Nanobody design against an Actinomycetes TfoX/Sxy family protein

Target, a TfoX/Sxy family protein from Actinomycetes (possibly a single domain of it): MELLDRVRTLLPDAEEKRMFGGVSFMVEGAMAVAVGPDGLMVRVDRAERESLLDRPGVAEQRMGERVMGGWVRVDAGALAEDAVLREWVGRVVA

Starting nanobody, numbered sequentially like the target and not by an antibody scheme: QVQLQESGGGSVQAGGSLRLSCVASGSISSLAEMDWYRQAPGKQRELVAGIIGNGPTFYGDFVKGRFTISRDNAKNTVYLQMDSLKPEDTAVYYCAAKDVDDDGRLYEYWGHGTQVTVSS

All structures and binding effects here come from computation, and only experiments could confirm them.

The first mutant changes the nanobody's Ile52 to Leu in CDR2 and Val100 to Ile in CDR3. Computed binding stays about level, so the starting design remains the reference, the running best on which each mutant is built. Leu52 still lies against target Phe20 but loses Met63, while Ile100 adds target Met68 to valine's contacts with Phe20, Met31 and Trp71. This hydrophobic surface seems to tolerate modest changes in aliphatic shape.

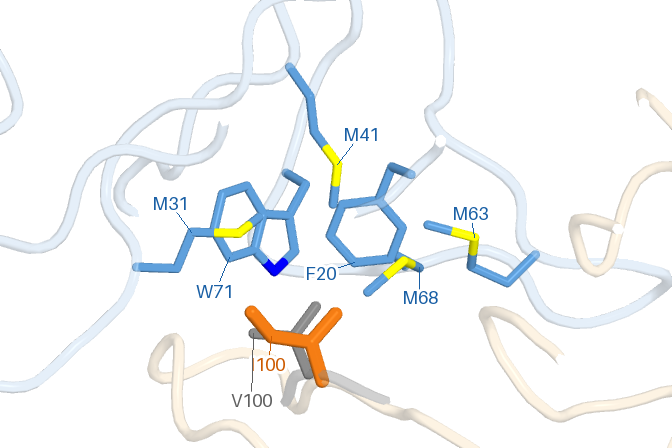
Val100 to Ile among target Phe20, Met31, Met68 and Trp71, with the old side chain gray, the new one orange and target residues blue. These views use one predicted model apiece and draw its polar contacts as dashes; a bond that most other predictions lack is treated as absent in the text.

With Lys98 to Asp and Glu108 to Ile, both in CDR3, computed binding goes down. Asp98 stays against target Met19 but lacks lysine's hydrogen bond to the Arg18 backbone, and uncharged Ile108 gives up the salt bridge to target Lys17. New salt bridges from the nanobody's Glu33 and Asp35 to Arg18 apparently do not compensate.

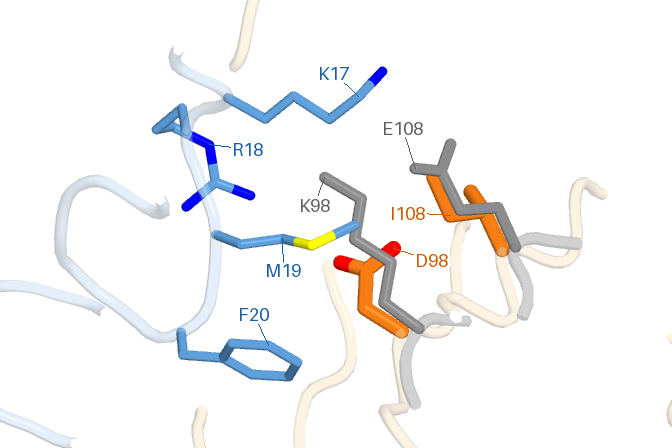
Lys98 to Asp and Glu108 to Ile beside target Lys17, Arg18 and Met19.

Pairing Ile52 to Leu with Asp103 to Tyr in CDR3 is predicted to improve binding, and this mutant becomes the reference. Tyr103 keeps the hydrogen bond from its backbone to target Arg43. Leu52 again holds Phe20 and loses Met63, while nanobody Ser30 gains a backbone hydrogen bond to target Arg66 and Ala32 reaches Phe20. Those shifts also appear in the first mutant, which hints that the tyrosine matters, though its contacts do not show why.

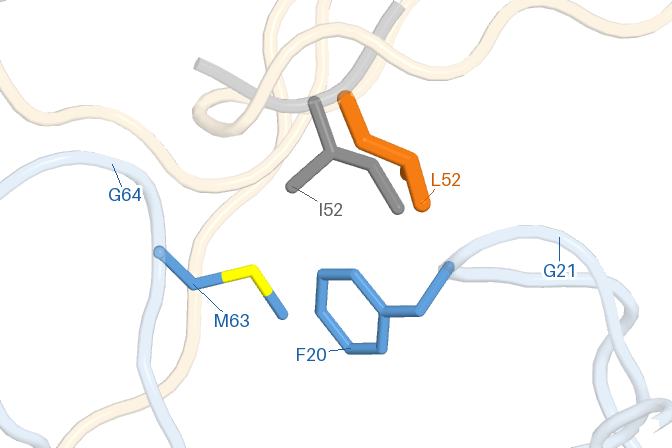
Ile52 to Leu near target Phe20 and Met63.

Glu33 to Asp in CDR1, combined with Asp99 to Arg and Asp102 to Tyr in CDR3, ranks far worse. No reliable bound arrangement emerges. In the reference, Glu33 hydrogen-bonds to the target's Phe20 backbone, and Asp99 and Asp102 form salt bridges with target Arg66 and Arg46. Shortening one acid and removing the others plausibly spoils the match to this positively charged surface.

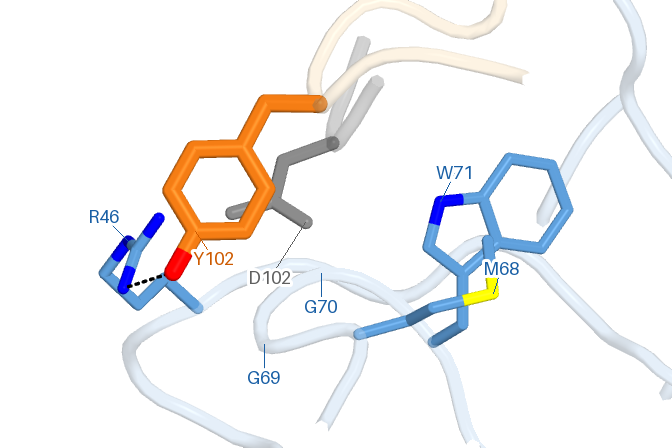
Asp102 to Tyr near target Arg46, Gly69 and Gly70.

Changing Leu31 to Ile in CDR1, with Tyr103 to Gln and Gly104 to Asn in CDR3, is predicted to diminish binding. Neither residue at 31 makes lasting target contact. Gln103 loses the backbone bond to target Arg43 and only grazes Ala30. Asn104 keeps glycine's backbone pairing with target Met31 and adds a hydrogen bond to Trp71. However, the nanobody's Ser30 loses its bond to Arg66, and Ala32 and Glu33 stop resting against Phe20, which may outweigh the gain.

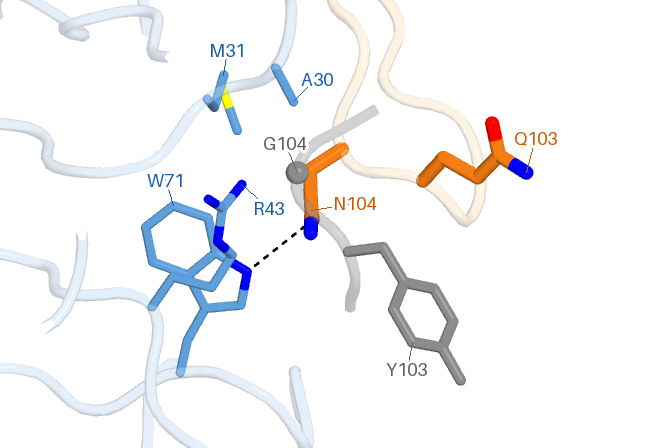
Gly104 to Asn and Tyr103 to Gln beside target Ala30, Met31, Arg43 and Trp71.

Computed binding also goes down for Ser30 to Ala in CDR1, Asp99 to Tyr and Tyr103 to Asp. Ala30 retains the backbone bond to target Arg66, while Tyr99 leans on that arginine without forming a salt bridge. Asp103 keeps the Arg43 bond and gains a salt bridge to target Arg46. Possible costs lie elsewhere: nanobody Leu106 leaves target Met26 and Met31, and nanobody Lys98 comes near the like charge of Arg18.

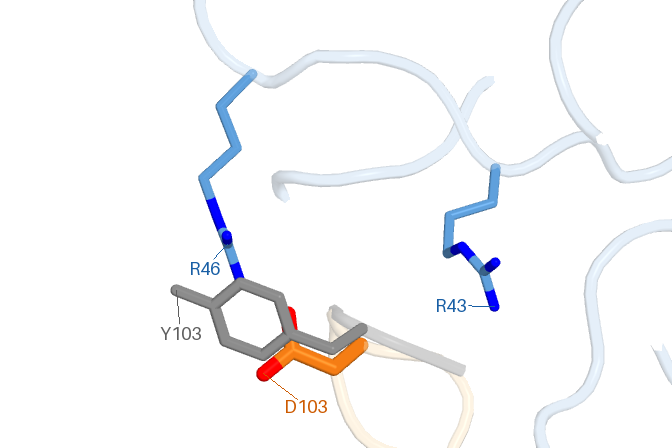
Tyr103 to Asp beside target Arg43 and Arg46.

Leu31 to Phe, together with Leu106 to Ile in CDR3, leaves predicted binding essentially unchanged, and the reference stands. Phe31 finds no steady partner. Ile106 keeps target Met19 and Met31 and trades Lys17 and Met26 for Phe20, so this methionine-rich patch appears to accept either branching pattern.

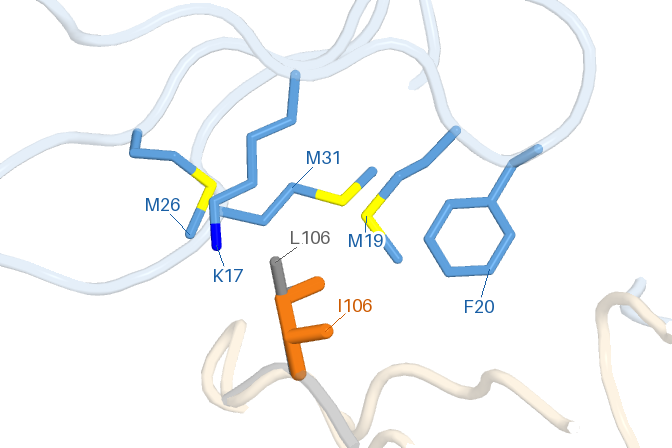
Leu106 to Ile among target Lys17, Met19, Phe20, Met26 and Met31.

The mutant carrying Leu52 to Phe, Tyr103 to Asn and Gly104 to Ile ranks much worse and cannot be placed on the target with confidence. In the reference, Leu52 meets target Phe20, and residues 103 and 104 bond through their backbones to target Arg43 and Met31. A branched side chain in place of glycine could crowd that close approach, although the other replacements may contribute.

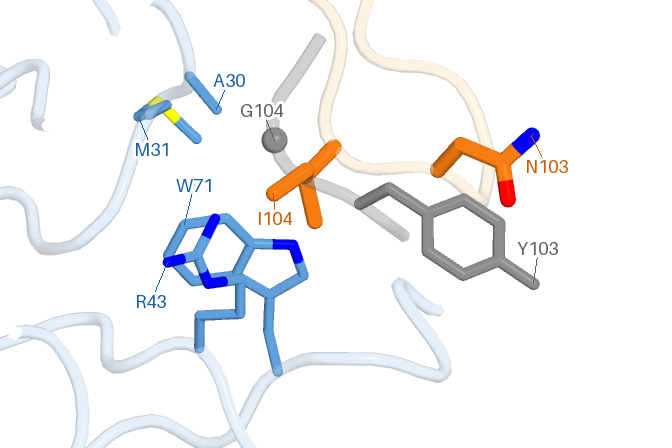
Gly104 to Ile and Tyr103 to Asn near target Met31, Arg43 and Trp71.

Asn54 to Met in CDR2 plus Val100 to Met is predicted to impair binding severely. Met54 loses asparagine's faint contact with the target's Arg62 to Gly64 loop. Met100 extends beyond target Phe20 and Met31 to Met41, Met63 and Trp71, and its backbone bonds to Arg66. Meanwhile, the backbone bonds from nanobody Ser30 to Arg66 and Asp101 to Trp71 disappear. The longer side chain may displace its neighbors, but the contacts hardly explain so large a drop.

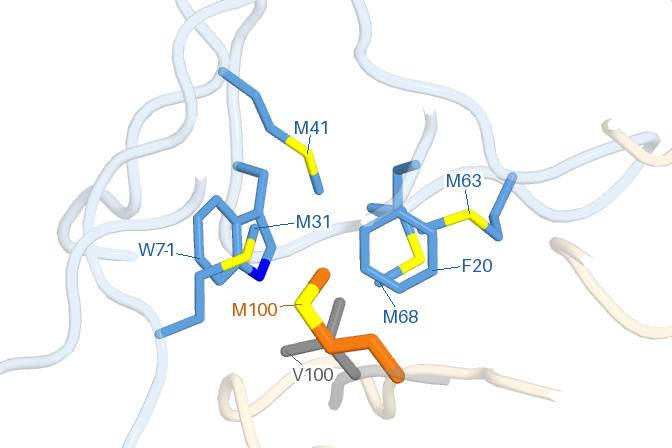
Val100 to Met among target Phe20, Met31, Met41, Met63 and Trp71.

Computed binding goes down sharply with Phe58 to Arg in CDR2, Val100 to Glu and Tyr103 to Leu. The complex is too uncertain to read new contacts from. Previously, Phe58 rests against target Gly21, Val100 against Phe20 and Met31, and the Tyr103 backbone bonds to Arg43. Burying a carboxylate in valine's hydrophobic site is a likely cost, as may be adding an arginine near a basic surface.

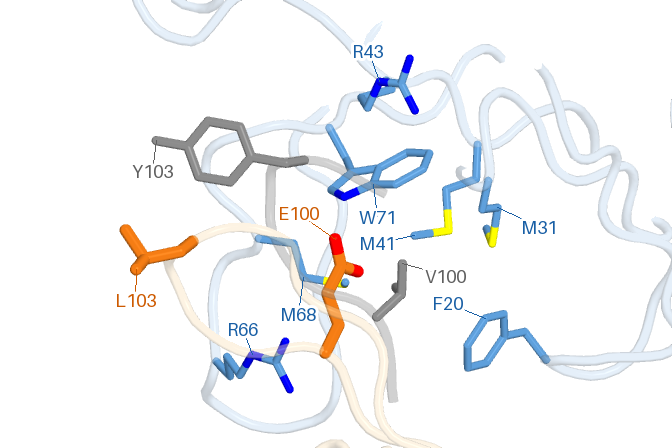
Val100 to Glu and Tyr103 to Leu, overlaid on the reference pose near target Phe20, Met31 and Arg43.

A mutant with Asn54 to Ser and Leu106 to Met ranks about the same and is not carried forward. Ser54 skims the same target loop as asparagine, and Met106 preserves leucine's contacts with target Lys17, Met19, Met26 and Met31. Both replacements keep the character of the original residue. New polar contacts from nanobody Glu33, Asp35 and Tyr37 to target Arg18 bring no net gain.

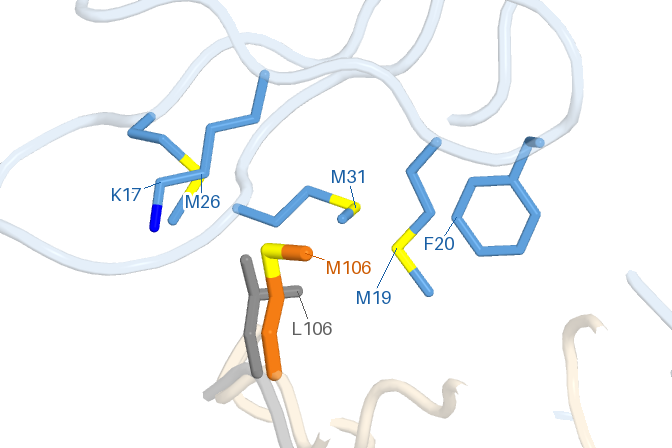
Leu106 to Met among target Lys17, Met19, Met26 and Met31.

Val100 to Phe, Asp102 to Ile and Gly104 to Arg together are predicted to diminish binding greatly. No dependable complex is modelled. Isoleucine cannot reproduce Asp102's salt bridge to target Arg46 or its side-chain hydrogen bonds to the Gly69 and Gly70 backbone. The added bulk at 100 and 104 could also crowd target Met31, which both original residues contact.

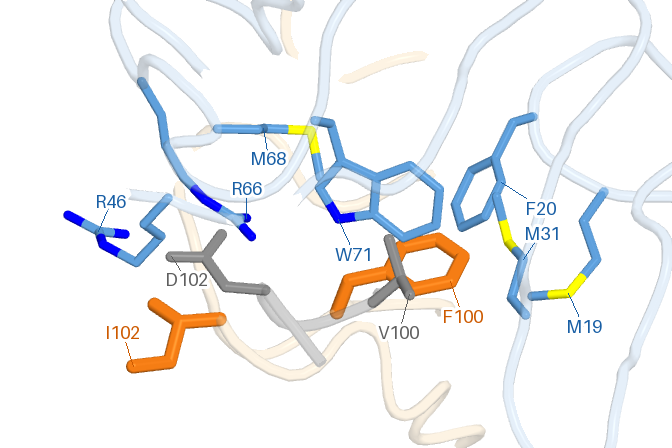
Val100 to Phe and Asp102 to Ile, overlaid on the reference pose near target Phe20, Met31, Arg46 and Trp71.

Asn54 to Asp with Phe58 to Asn makes little difference to computed binding, and the reference is retained. Asp54 just brushes target Gly64, and Asn58 has only a trace of the ring's contact with target Gly21. These CDR2 positions appear to contribute little.

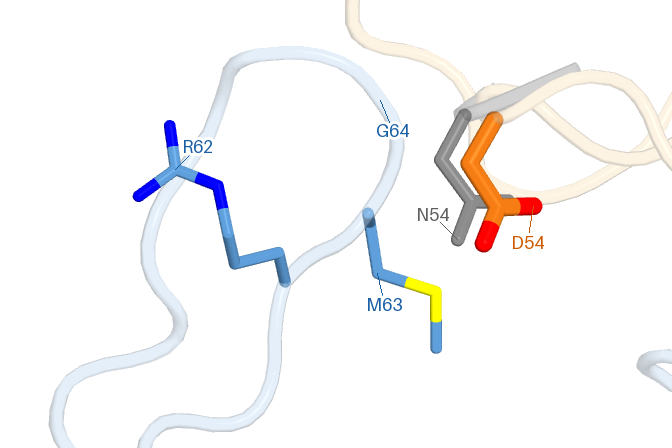
Asn54 to Asp beside target Arg62, Met63 and Gly64.

For Ala32 to Met in CDR1, Phe58 to Tyr and Asp99 to Phe, predicted binding holds steady and the reference stays. Met32 adds target Met68 to alanine's contacts with Phe20 and Met63, and Tyr58 keeps Gly21 while hydrogen-bonding to the Phe20 backbone. Phe99 replaces the salt bridge to target Arg66 with simple packing. Gains and losses may cancel, but the bridge looks dispensable in this combination.

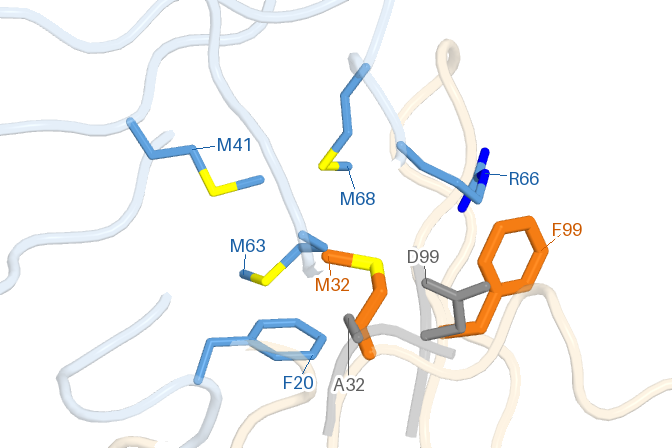
Ala32 to Met and Asp99 to Phe near target Phe20, Met63, Arg66 and Met68.

Replacing Glu33 with Ile, Leu52 with Gln and Asp99 with Trp sends computed binding far down. Ile33 touches target Phe20 but cannot hydrogen-bond to its backbone, whereas Gln52 makes such a bond and loses leucine's packing. Trp99 makes no lasting contact. The nanobody's Ser30 also lets go of target Arg66, and Ala32 of Phe20 and Met63, suggesting a general loosening of CDR1.

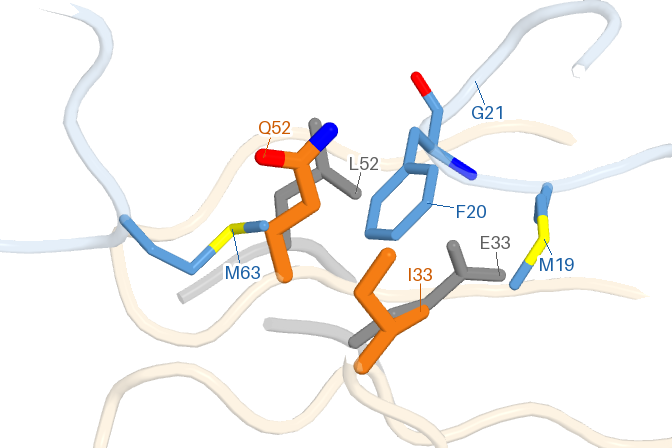
Glu33 to Ile and Leu52 to Gln around target Phe20, Gly21 and Met63.

Ser30 to Gly and Ala32 to Gly in CDR1, with Gly53 to Ala in CDR2, are predicted to boost binding, and all three enter the reference. Gly30 keeps the bond to target Arg66, which needs only backbone atoms. Gly32 retreats to light contact with target Phe20 and Met63, while Ala53 settles against Met63, which glycine hardly reached. That new hydrophobic contact is a plausible source of the gain, though it is not tested alone.

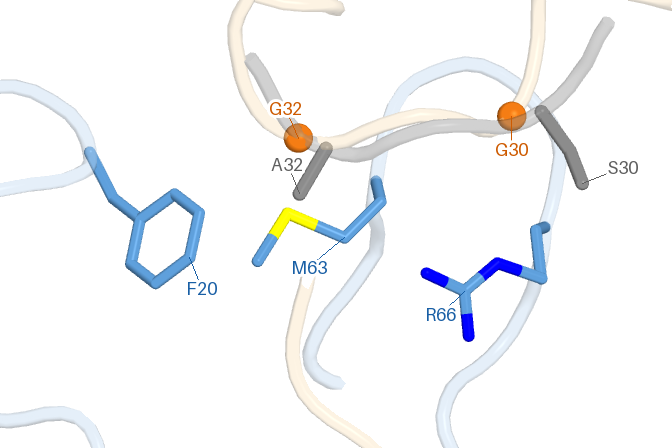
Ala32 to Gly and Ser30 to Gly near target Phe20, Met63 and Arg66.

With Ala53 to Gly, Lys98 to His and Asp102 to Tyr, the mutant ranks far worse. Gly53 exchanges packing against target Met63 for a backbone bond to Gly64, and His98 touches Phe20 as well as Met19. Tyr102 hydrogen-bonds to target Arg46 and lies along Gly69 and Gly70, but the salt bridge and the bonds to those glycines are gone. A compact carboxylate probably suits this site better than a neutral ring.

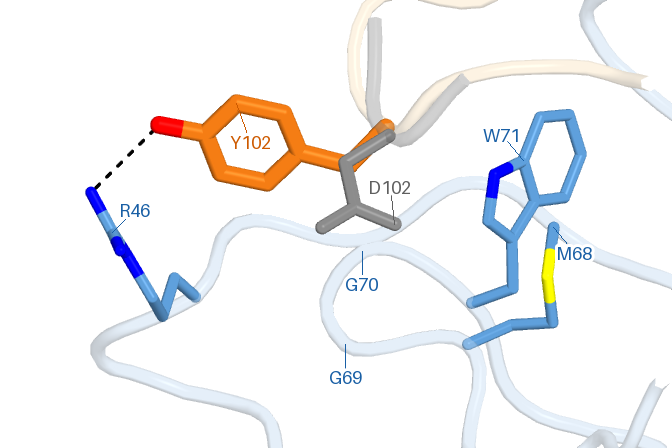
Asp102 to Tyr against target Arg46, Gly69 and Gly70.

Computed binding goes up with Gly32 to Leu, Ala53 to Val and Leu106 to Tyr, making this mutant the reference. Leu32 reaches across target Met19, Phe20, Met63, Arg66 and Met68. Val53 stays against Met63, now joined by nanobody Leu52 and Asn54. Tyr106 retains target Lys17, Met19 and Met31 but not Met26. Fuller hydrophobic coverage may explain the gain, which comes even though nanobody Tyr103 loses its bond to Arg43.

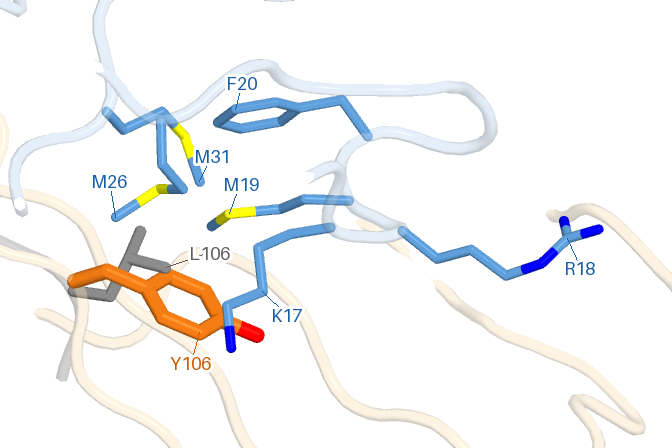
Leu106 to Tyr among target Lys17, Met19, Met26 and Met31.

Glu33 to Phe alongside Gly104 to Pro is predicted to impair binding heavily, leaving no trustworthy model of the complex. Phenylalanine cannot make Glu33's hydrogen bond to the target's Phe20 backbone. Proline lacks an amide hydrogen and restricts the chain, so it could disrupt Gly104's backbone pairing with target Met31.

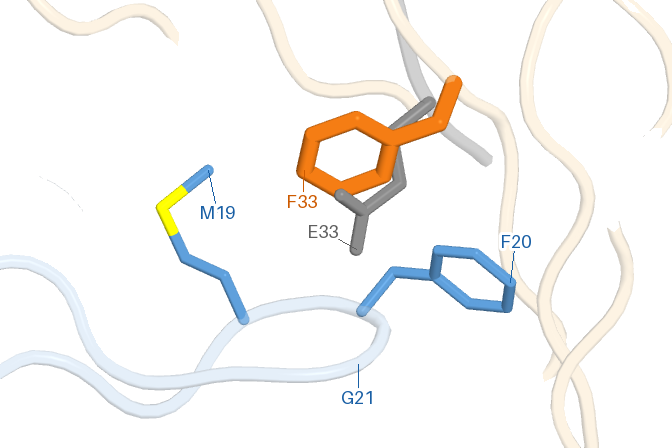
Glu33 to Phe near target Met19, Phe20 and Gly21.

The best design overall carries Ser30 to Gly, Ala32 to Leu, Ile52 to Leu, Gly53 to Val, Asp103 to Tyr and Leu106 to Tyr. It ranks far better than the start, with a confidently predicted interface.

Its sequence is: QVQLQESGGGSVQAGGSLRLSCVASGSISGLLEMDWYRQAPGKQRELVAGILVNGPTFYGDFVKGRFTISRDNAKNTVYLQMDSLKPEDTAVYYCAAKDVDDYGRYYEYWGHGTQVTVSS

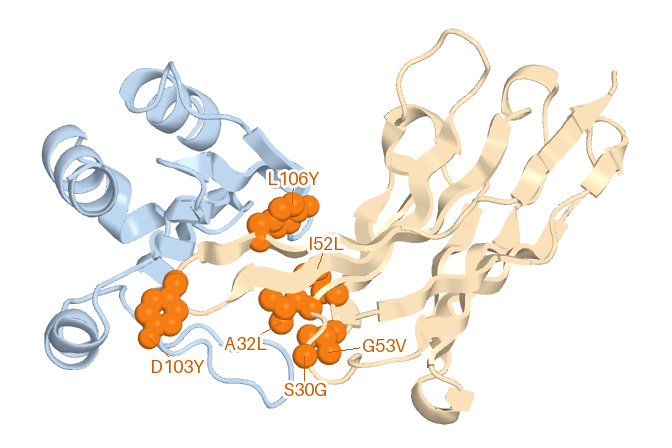
The final complex, with the target pale blue, the nanobody pale orange and side chains that differ from the start as orange spheres.

The predictions favor a binder that covers the target's Phe20 and surrounding methionines with hydrophobic side chains: Leu32, Leu52 and Val53 toward Met63, Val or Ile at 100, and Tyr106 over Met19 and Met31, where earlier designs also accept Leu, Ile or Met. They favor keeping Glu33 for the target's Phe20 backbone, Asp102 for Arg46, Gly69 and Gly70, and Gly104 for backbone pairing with Met31. Every mutant altering one of these three ranks worse, although always with other replacements present. Tyr103 is favored for reasons the contacts leave unclear, while nanobody positions 31, 54 and 58 tolerate several substitutions.

The predictions argue against removing the acid at 102, adding a side chain at 104, placing a charged, long or aromatic residue at 100, or replacing Lys98 and Glu108 together. Extra contacts and salt bridges do not reliably raise computed binding, particularly when existing ones are lost along the way.